Mutating a helical minibinder against a YaeQ family protein

The starting design is a 72-residue minibinder that lays two helices against the strands and neighboring loops of its target, a YaeQ family protein from Gammaproteobacteria. The structures and outcomes here are all computed: a prediction, not an assay, decides each comparison.

Target sequence: MALTATLRKVRINISDLTRHYYQAHSLTVAQHPSETDIRLMVRLLAFMRHADEDLSFTKGLSTDDEPELWQKAPDGRIVLWVELGEPSVKRIKQALSRAEQVVVYSYGGRSAEEWWNKHKVELGQLPRLEIFHLAEPQPAQLGELCQRSMDLFATLQEEEIQLTDGSHSLDLQLTRWR

Starting binder: HMSEEERKKENKKEEIPLAPILTSLQMAAVAYENEIEANKDKPTAQDEINKVIVKVLKGQIDIVKAMLLALG

Computed backbone of the complex, before any changes:
Amino acid sequence: MALTATLRKVRINISDLTRHYYQAHSLTVAQHPSETDIRLMVRLLAFMRHADEDLSFTKGLSTDDEPELWQKAPDGRIVLWVELGEPSVKRIKQALSRAEQVVVYSYGGRSAEEWWNKHKVELGQLPRLEIFHLAEPQPAQLGELCQRSMDLFATLQEEEIQLTDGSHSLDLQLTRWR
Amino acid sequence: HMSEEERKKENKKEEIPLAPILTSLQMAAVAYENEIEANKDKPTAQDEINKVIVKVLKGQIDIVKAMLLALG
């Protein structure tokens, strides 16, 4: 009766030239039945950019009060709160009240651009907020790498990500909106 | 007489690209690790050789990581 999450086995080798972070991660990531392959891969991209031993995937789409990813300090403070898509300004402000830093990864075409244009004045006034956009056709290209088991190799510098699975290579460029 | 812009481009071409080297070494190590895992129930002599290759590759990966850290 109920749909179950799809489990994805992911090994990610990260070479982040900006943070000087060179680590491999072995992850089991649950894909909610309503989550597209594209959204899952954008979640992984966000993980790569903020990878840390204390960065965790949350229950995400299954709860209203959790981000996609968060990093917590040992004392329980939320150091980083990561959102995907087109969150409401209210949700972003709630995240800022709970976390020291908030990052939004918006992706796609006109819907994402309309979201940003509608809210950019208000969002541009908020402190401790970063917003990045992955424009078409990059989300679709990224989604094509999605498999049940993935070995990924990422080289990151600033807003650029070079990503390969050994058979396919992508050069991804994030645009900084905020 | 090369322009300053052409000189800068030529110098970038001659730099050793450590990040692509690191990625290539990591990919090779993972490929051998996956072969070893695939044969874990029926190991072969080649699997023992592959374990040594992985060890060598991981040593090279560590050196390249150290070079990247020193340059950052």

Along the binder's first helix, A19 rests on target L17, L22 meets target Y22, and T23 hydrogen bonds to target T155. Binder Q26, M27 and V30 gather around target F153. Farther along, binder E33 forms a salt bridge with target R11, and binder N34 hydrogen bonds to target R11 and D151. From the second helix, K65, L68 and L69 converge on target Y22. Each step mutates the binder and is compared with the baseline, the best design so far.

Does a variant with L22V and V30N bind more or less avidly? In the first helix, L22 touches target Y22, and V30 lies against target D151 and F153. Far less avidly, by prediction, and no reliable bound arrangement emerges. Shortening one nonpolar side chain and making another polar probably spoils the packing at two aromatic rings. The start remains the baseline.

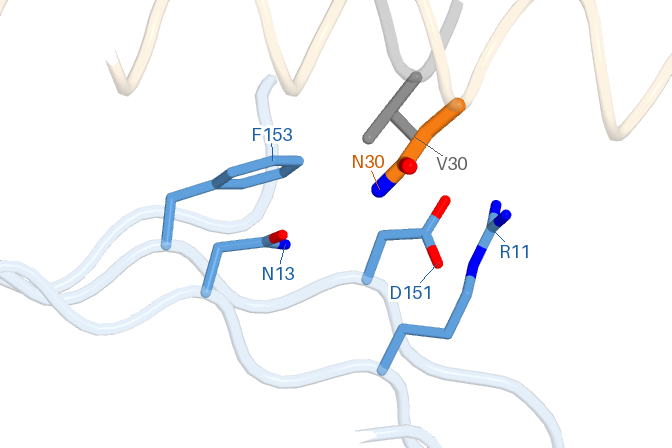
V30N beside target R11, N13, D151 and F153, with the old side chain in gray, the new one in orange and target residues in blue. The close-ups each come from a single predicted structure, whose polar contacts are dashed; only those that persist from model to model count as bonds in the text.

How does binding compare with Q26E and V30T? Both original residues touch target F153, with Q26 also reaching target N13 and V30 target D151. Predicted binding is much weaker, and the binder's placement becomes uncertain. Both mutations roughly preserve shape, which suggests that a charge, a hydroxyl or both are unwelcome beside this ring.

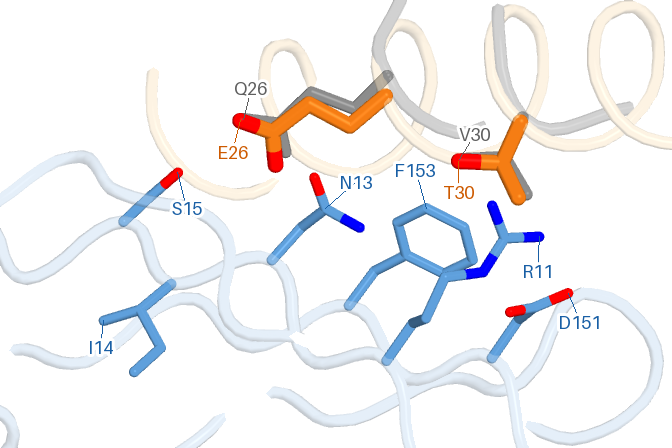
V30T and Q26E laid onto the baseline pose, near target N13, D151 and F153.

Are E33R and L69V likely to reinforce the interaction? E33 pairs with target R11, while L69 covers target H20 and Y22 from the second helix. No, they are predicted to undermine it severely, leaving no dependable pose. Arginine would put like charges face to face, and valine has less reach than leucine, so either could be responsible.

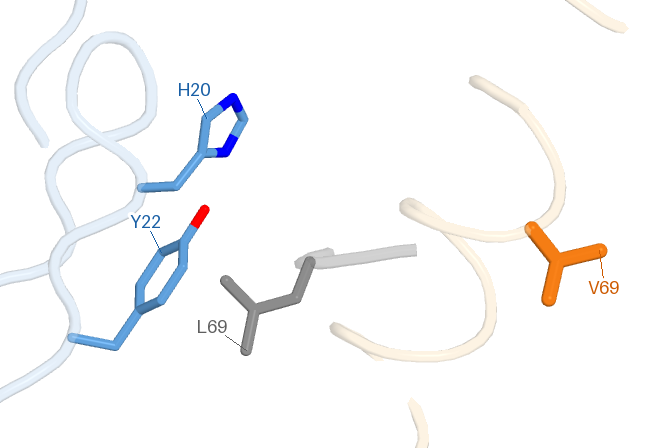
L69V laid onto the baseline pose, with target H20 and Y22.

Would binding suffer with Q26V and M27P? These neighbors share target F153, with Q26 also against target N13 and M27 against target G166. Yes, modelled binding suffers badly, and no convincing complex forms. Proline lacks the backbone hydrogen bond donor a helix needs, so it may distort the middle of the interface, while valine gives up glutamine's length and amide.

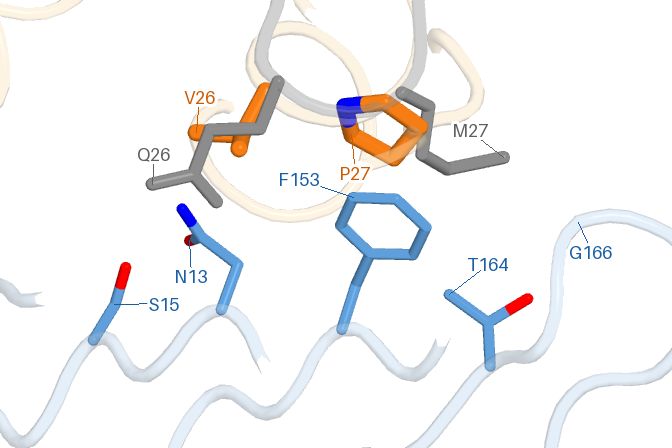
Q26V and M27P near target N13, F153 and G166.

Could E15A and M27I give a tighter hold? In the first helix, E15 has no lasting target contact, and M27 leans on target F153 and G166. Yes, the predicted hold is tighter, and both mutations enter the baseline. I27 keeps the same partners, A15 still makes no steady contact, and binder L22 eases away from target Y22. Isoleucine may fill the site with less flexibility, and alanine may stabilize the helix, but their contributions cannot be separated.

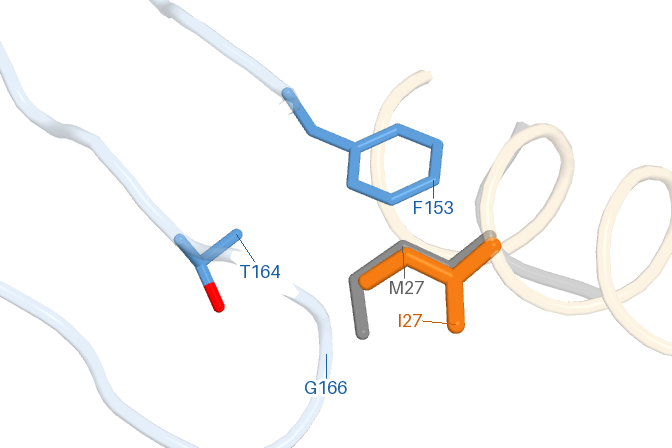
M27I with target F153, T164 and G166.

Is binding more or less avid with L22M and L69K? In this baseline, L22 only grazes target S15 and Y22, while L69 sits against that tyrosine. Less avid, the prediction says, so the pair is dropped. Both new side chains contact target Y22, but binder A19 loses target L17. That loss, or the new charge near the ring, may outweigh anything methionine adds.

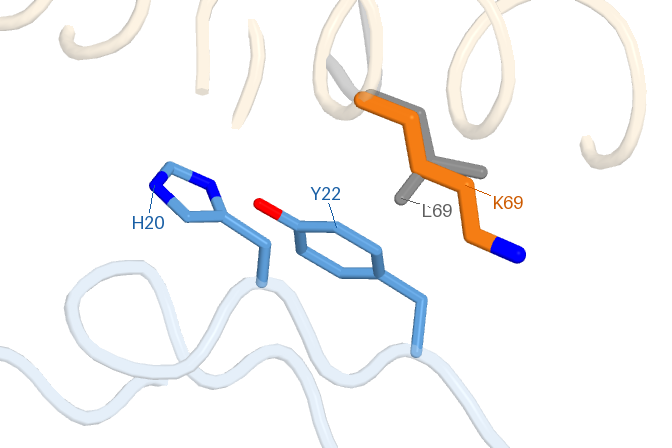
L69K beside target H20 and Y22.

How does L68H alone compare with the baseline? L68, in the second helix, rests on target Y22. The variant is predicted to bind far more weakly, with no trustworthy placement. Here the loss belongs to a single mutation. Histidine's flat, polar ring is probably a poor substitute for leucine's nonpolar branches against the tyrosine.

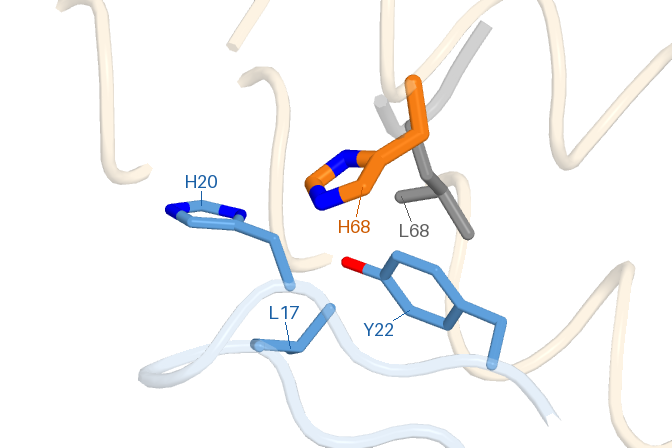
L68H laid onto the baseline pose, among target L17, H20 and Y22.

Might K65R and L69G reinforce the interaction? K65 and L69 both press on target Y22. No, the computed interaction is greatly undermined. R65 merely brushes target N13, Y22, Q23 and A24, and G69 holds no steady contact. The likely cost is lost packing around the tyrosine, and glycine may also loosen the second helix.

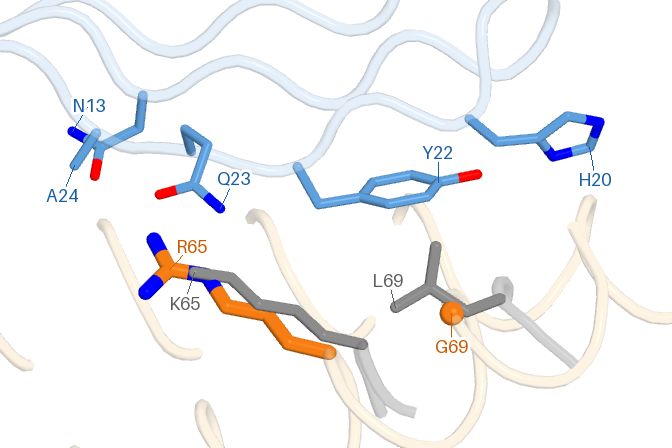
K65R and L69G with target N13, H20, Y22, Q23 and A24.

If V30S and K65P are made, does binding suffer? V30 meets target D151 and F153, and K65 lies along target Y22. Yes, predicted binding suffers heavily, and the binder has no clear position on the target. Serine offers less nonpolar surface and proline may disrupt the second helix, so both aromatic patches could be affected.

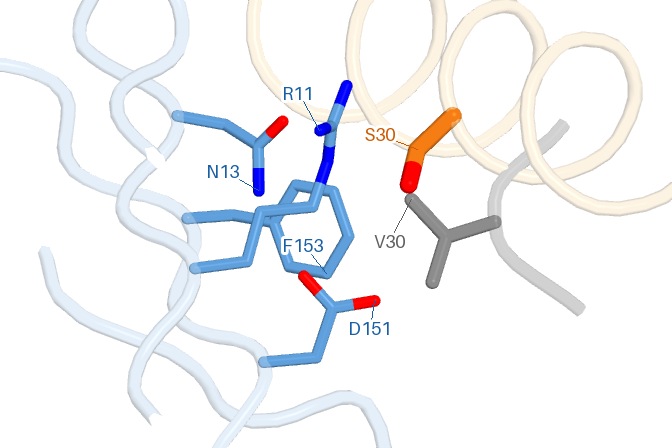
V30S near target R11, N13, D151 and F153.

Could Q26V with E33W tighten the hold? Q26 touches target N13 and F153, and E33 supplies the salt bridge to target R11. No, the expected hold is far looser, with a pose too uncertain to read. Tryptophan cannot replace the negative charge, and valine is probably too short to reach both of glutamine's partners.

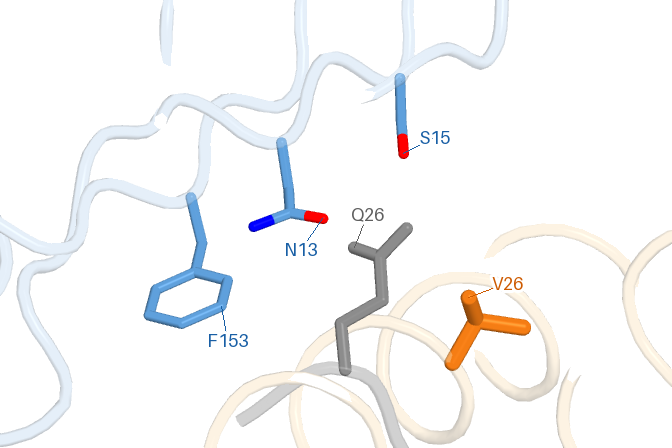
Q26V laid onto the baseline pose, beside target N13, S15 and F153.

Do A19Y and Q26E make binding more or less avid? A19 tucks against target L17, and Q26 against target N13 and F153. Much less avid in the prediction, which yields no credible complex. Tyrosine may crowd a space suited to alanine. Q26E has now appeared in two failed pairs, though, so it could account for the loss itself.

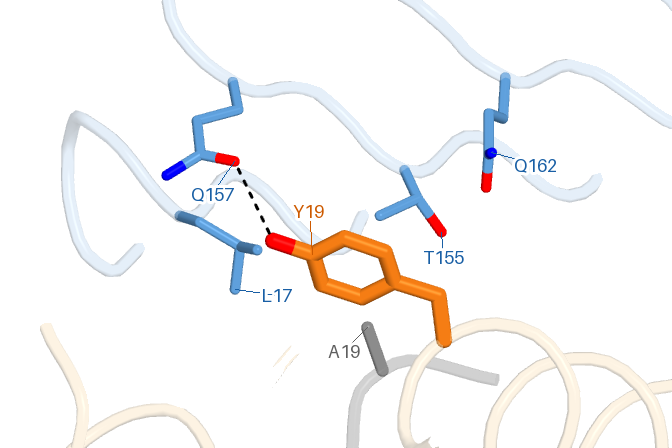
A19Y among target L17, T155, Q157 and Q162.

How does the K12M variant bind relative to the baseline? K12, early in the first helix, only skims target E158. It is predicted to bind more tightly and becomes the new baseline. M12 settles onto target L17, and binder Q26 gains a hydrogen bond to target N13. A long, uncharged side chain likely suits this loop leucine better than lysine does.

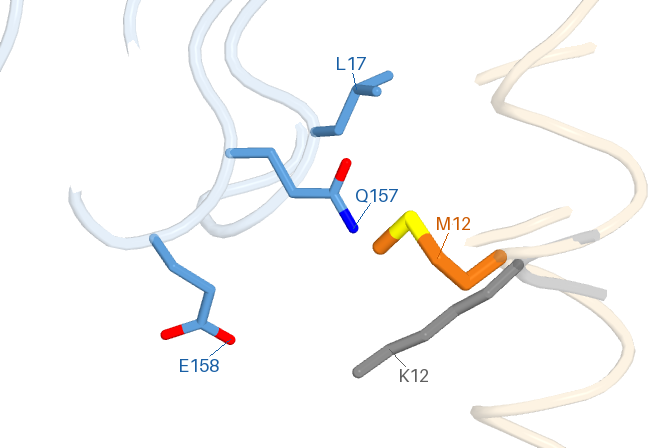
K12M with target L17, Q157 and E158.

Is the interaction likely to be reinforced by N34Q and G72L? N34 hydrogen bonds to target R11 and D151, while G72, at the binder's tail, hardly reaches target H20. No, it is predicted to weaken sharply. L72 now rests on target H20 and binder M12 adds target Q157, but Q34 bonds only to target D151, and binder Q26 loses its bond to target N13. The longer amide may fit the polar site poorly, or the bulky tail may shift the binder.

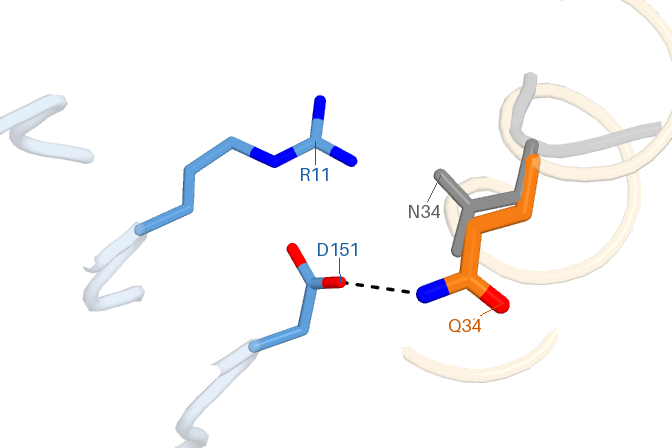
N34Q beside target R11 and D151.

Would A19Q and L68D hurt binding? A19 contacts target L17, and L68 contacts target Y22. Yes, computed binding falls steeply, and no reliable pose remains. Aspartate puts a charge where histidine already fares badly, which fits a need for nonpolar packing at position 68. Glutamine may also be too large for position 19.

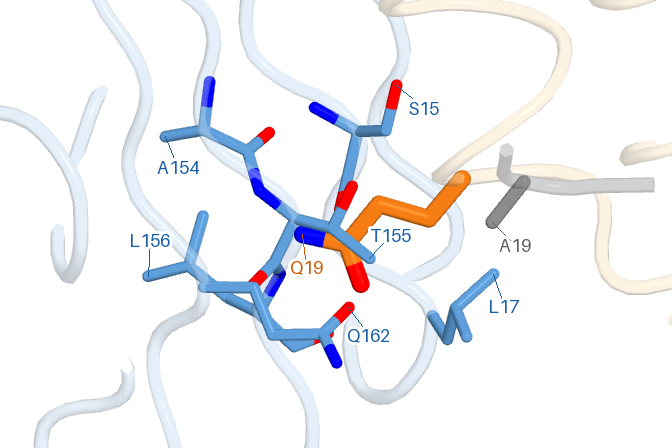
A19Q laid onto the baseline pose, near target S15, L17, T155 and Q162.

Could A15R and L68M give a firmer grip? A15 has no regular target partner, and L68 lies on target Y22. No, the modelled grip is looser, so the baseline stands. R15 hydrogen bonds to the backbone of target L17 and M68 keeps the tyrosine contact, but the bond from binder Q26 to target N13 disappears. The loss is milder than in the variants with histidine or aspartate at 68, perhaps because methionine is closer to leucine in size and character.

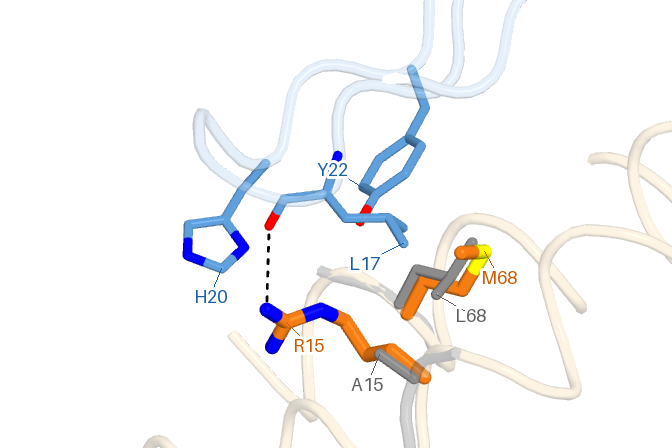
L68M and A15R with target L17, H20 and Y22.

Does the M12N variant bind more or less avidly? M12 nestles against target L17. Less avidly, as predicted for this single mutation, so methionine stays. N12 only brushes target Q157, and binder Q26 again loses its bond to target N13. Together with K12M, this suggests that position 12 benefits from both reach and a nonpolar tip.

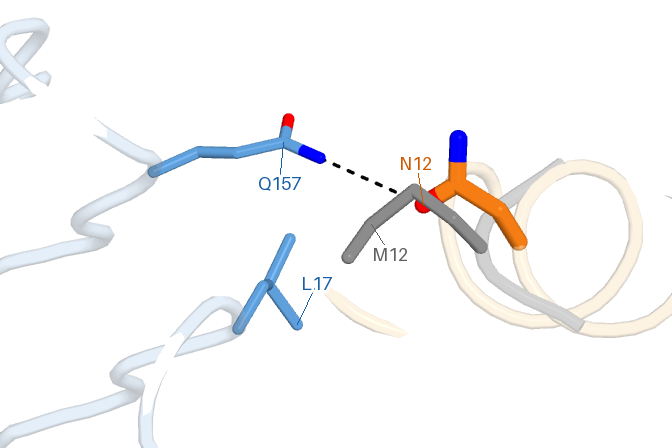
M12N near target L17 and Q157.

How does binding change with P17K and G72A? Binder P17, in the first helix, makes no sustained target contact, and G72 grazes target H20. Predicted binding is tighter, and both mutations join the baseline. A72 sits against target H20, while K17 has no steady partner. The added methyl group may supply useful packing, and replacing proline may steady the helix, but neither is tested alone.

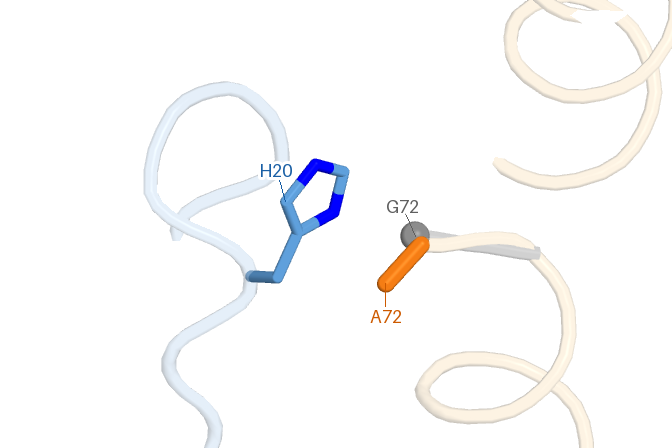
G72A beside target H20.

Are A15K and L68W likely to strengthen the interaction? A15 now lightly touches target L17, and L68 still rests on target Y22. No, they are predicted to weaken it greatly, with no well-defined complex. Tryptophan may be too bulky for leucine's place. Both variants with a positive residue at 15 also change 68, so the effect of that charge remains unclear.

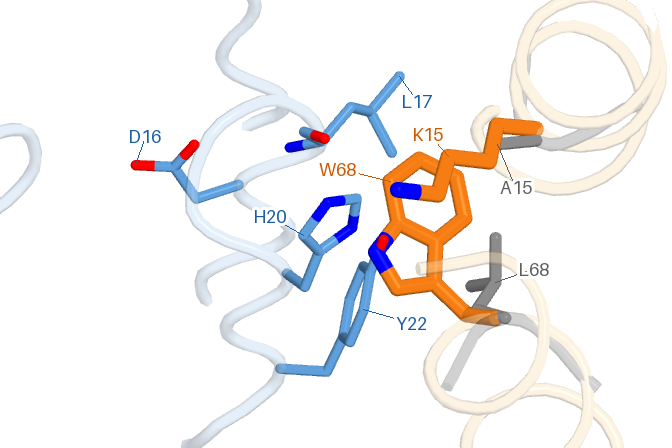
L68W and A15K laid onto the baseline pose, with target D16, L17, H20 and Y22.

The best design of the series carries K12M, E15A, P17K, M27I and G72A, and its predicted binding is far better than that of the start.

Final binder: HMSEEERKKENMKEAIKLAPILTSLQIAAVAYENEIEANKDKPTAQDEINKVIVKVLKGQIDIVKAMLLALA

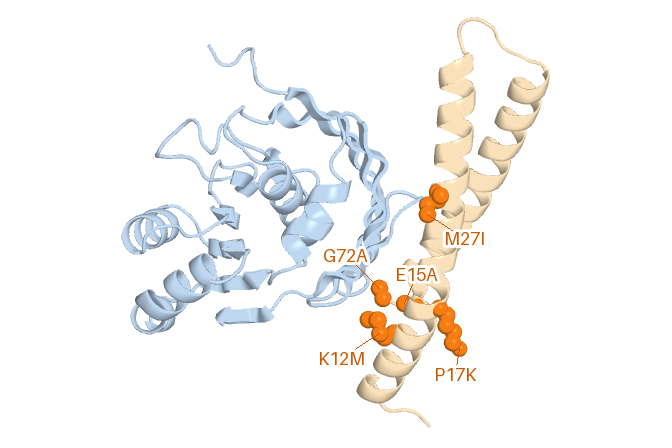
The whole final complex, with the target in pale blue, the binder in pale orange and side chains that differ from the start as orange spheres.

The predictions favor a binder that packs closely around target F153 and Y22. At F153, they favor nonpolar binder residues I27 and V30 beside a neutral Q26, whose side chain can also hydrogen bond to target N13. At Y22, they favor binder K65, L68 and L69, with the most direct evidence for leucine at 68. Target R11 and D151 call for polar partners, an acid at binder position 33 and a short amide at 34 that reaches both. At the edges, a long nonpolar M12 and a small A19 cover target L17, and a small A72 meets target H20.

Most mutations come in pairs, so the warnings are inferences. The predictions favor keeping proline and glycine out of helical contact positions, and avoiding an acid or a short side chain at 26, polar groups at 30, loss of the acid at 33, bulk at 19, shorter or charged residues at 69, and polar or oversized residues at 68.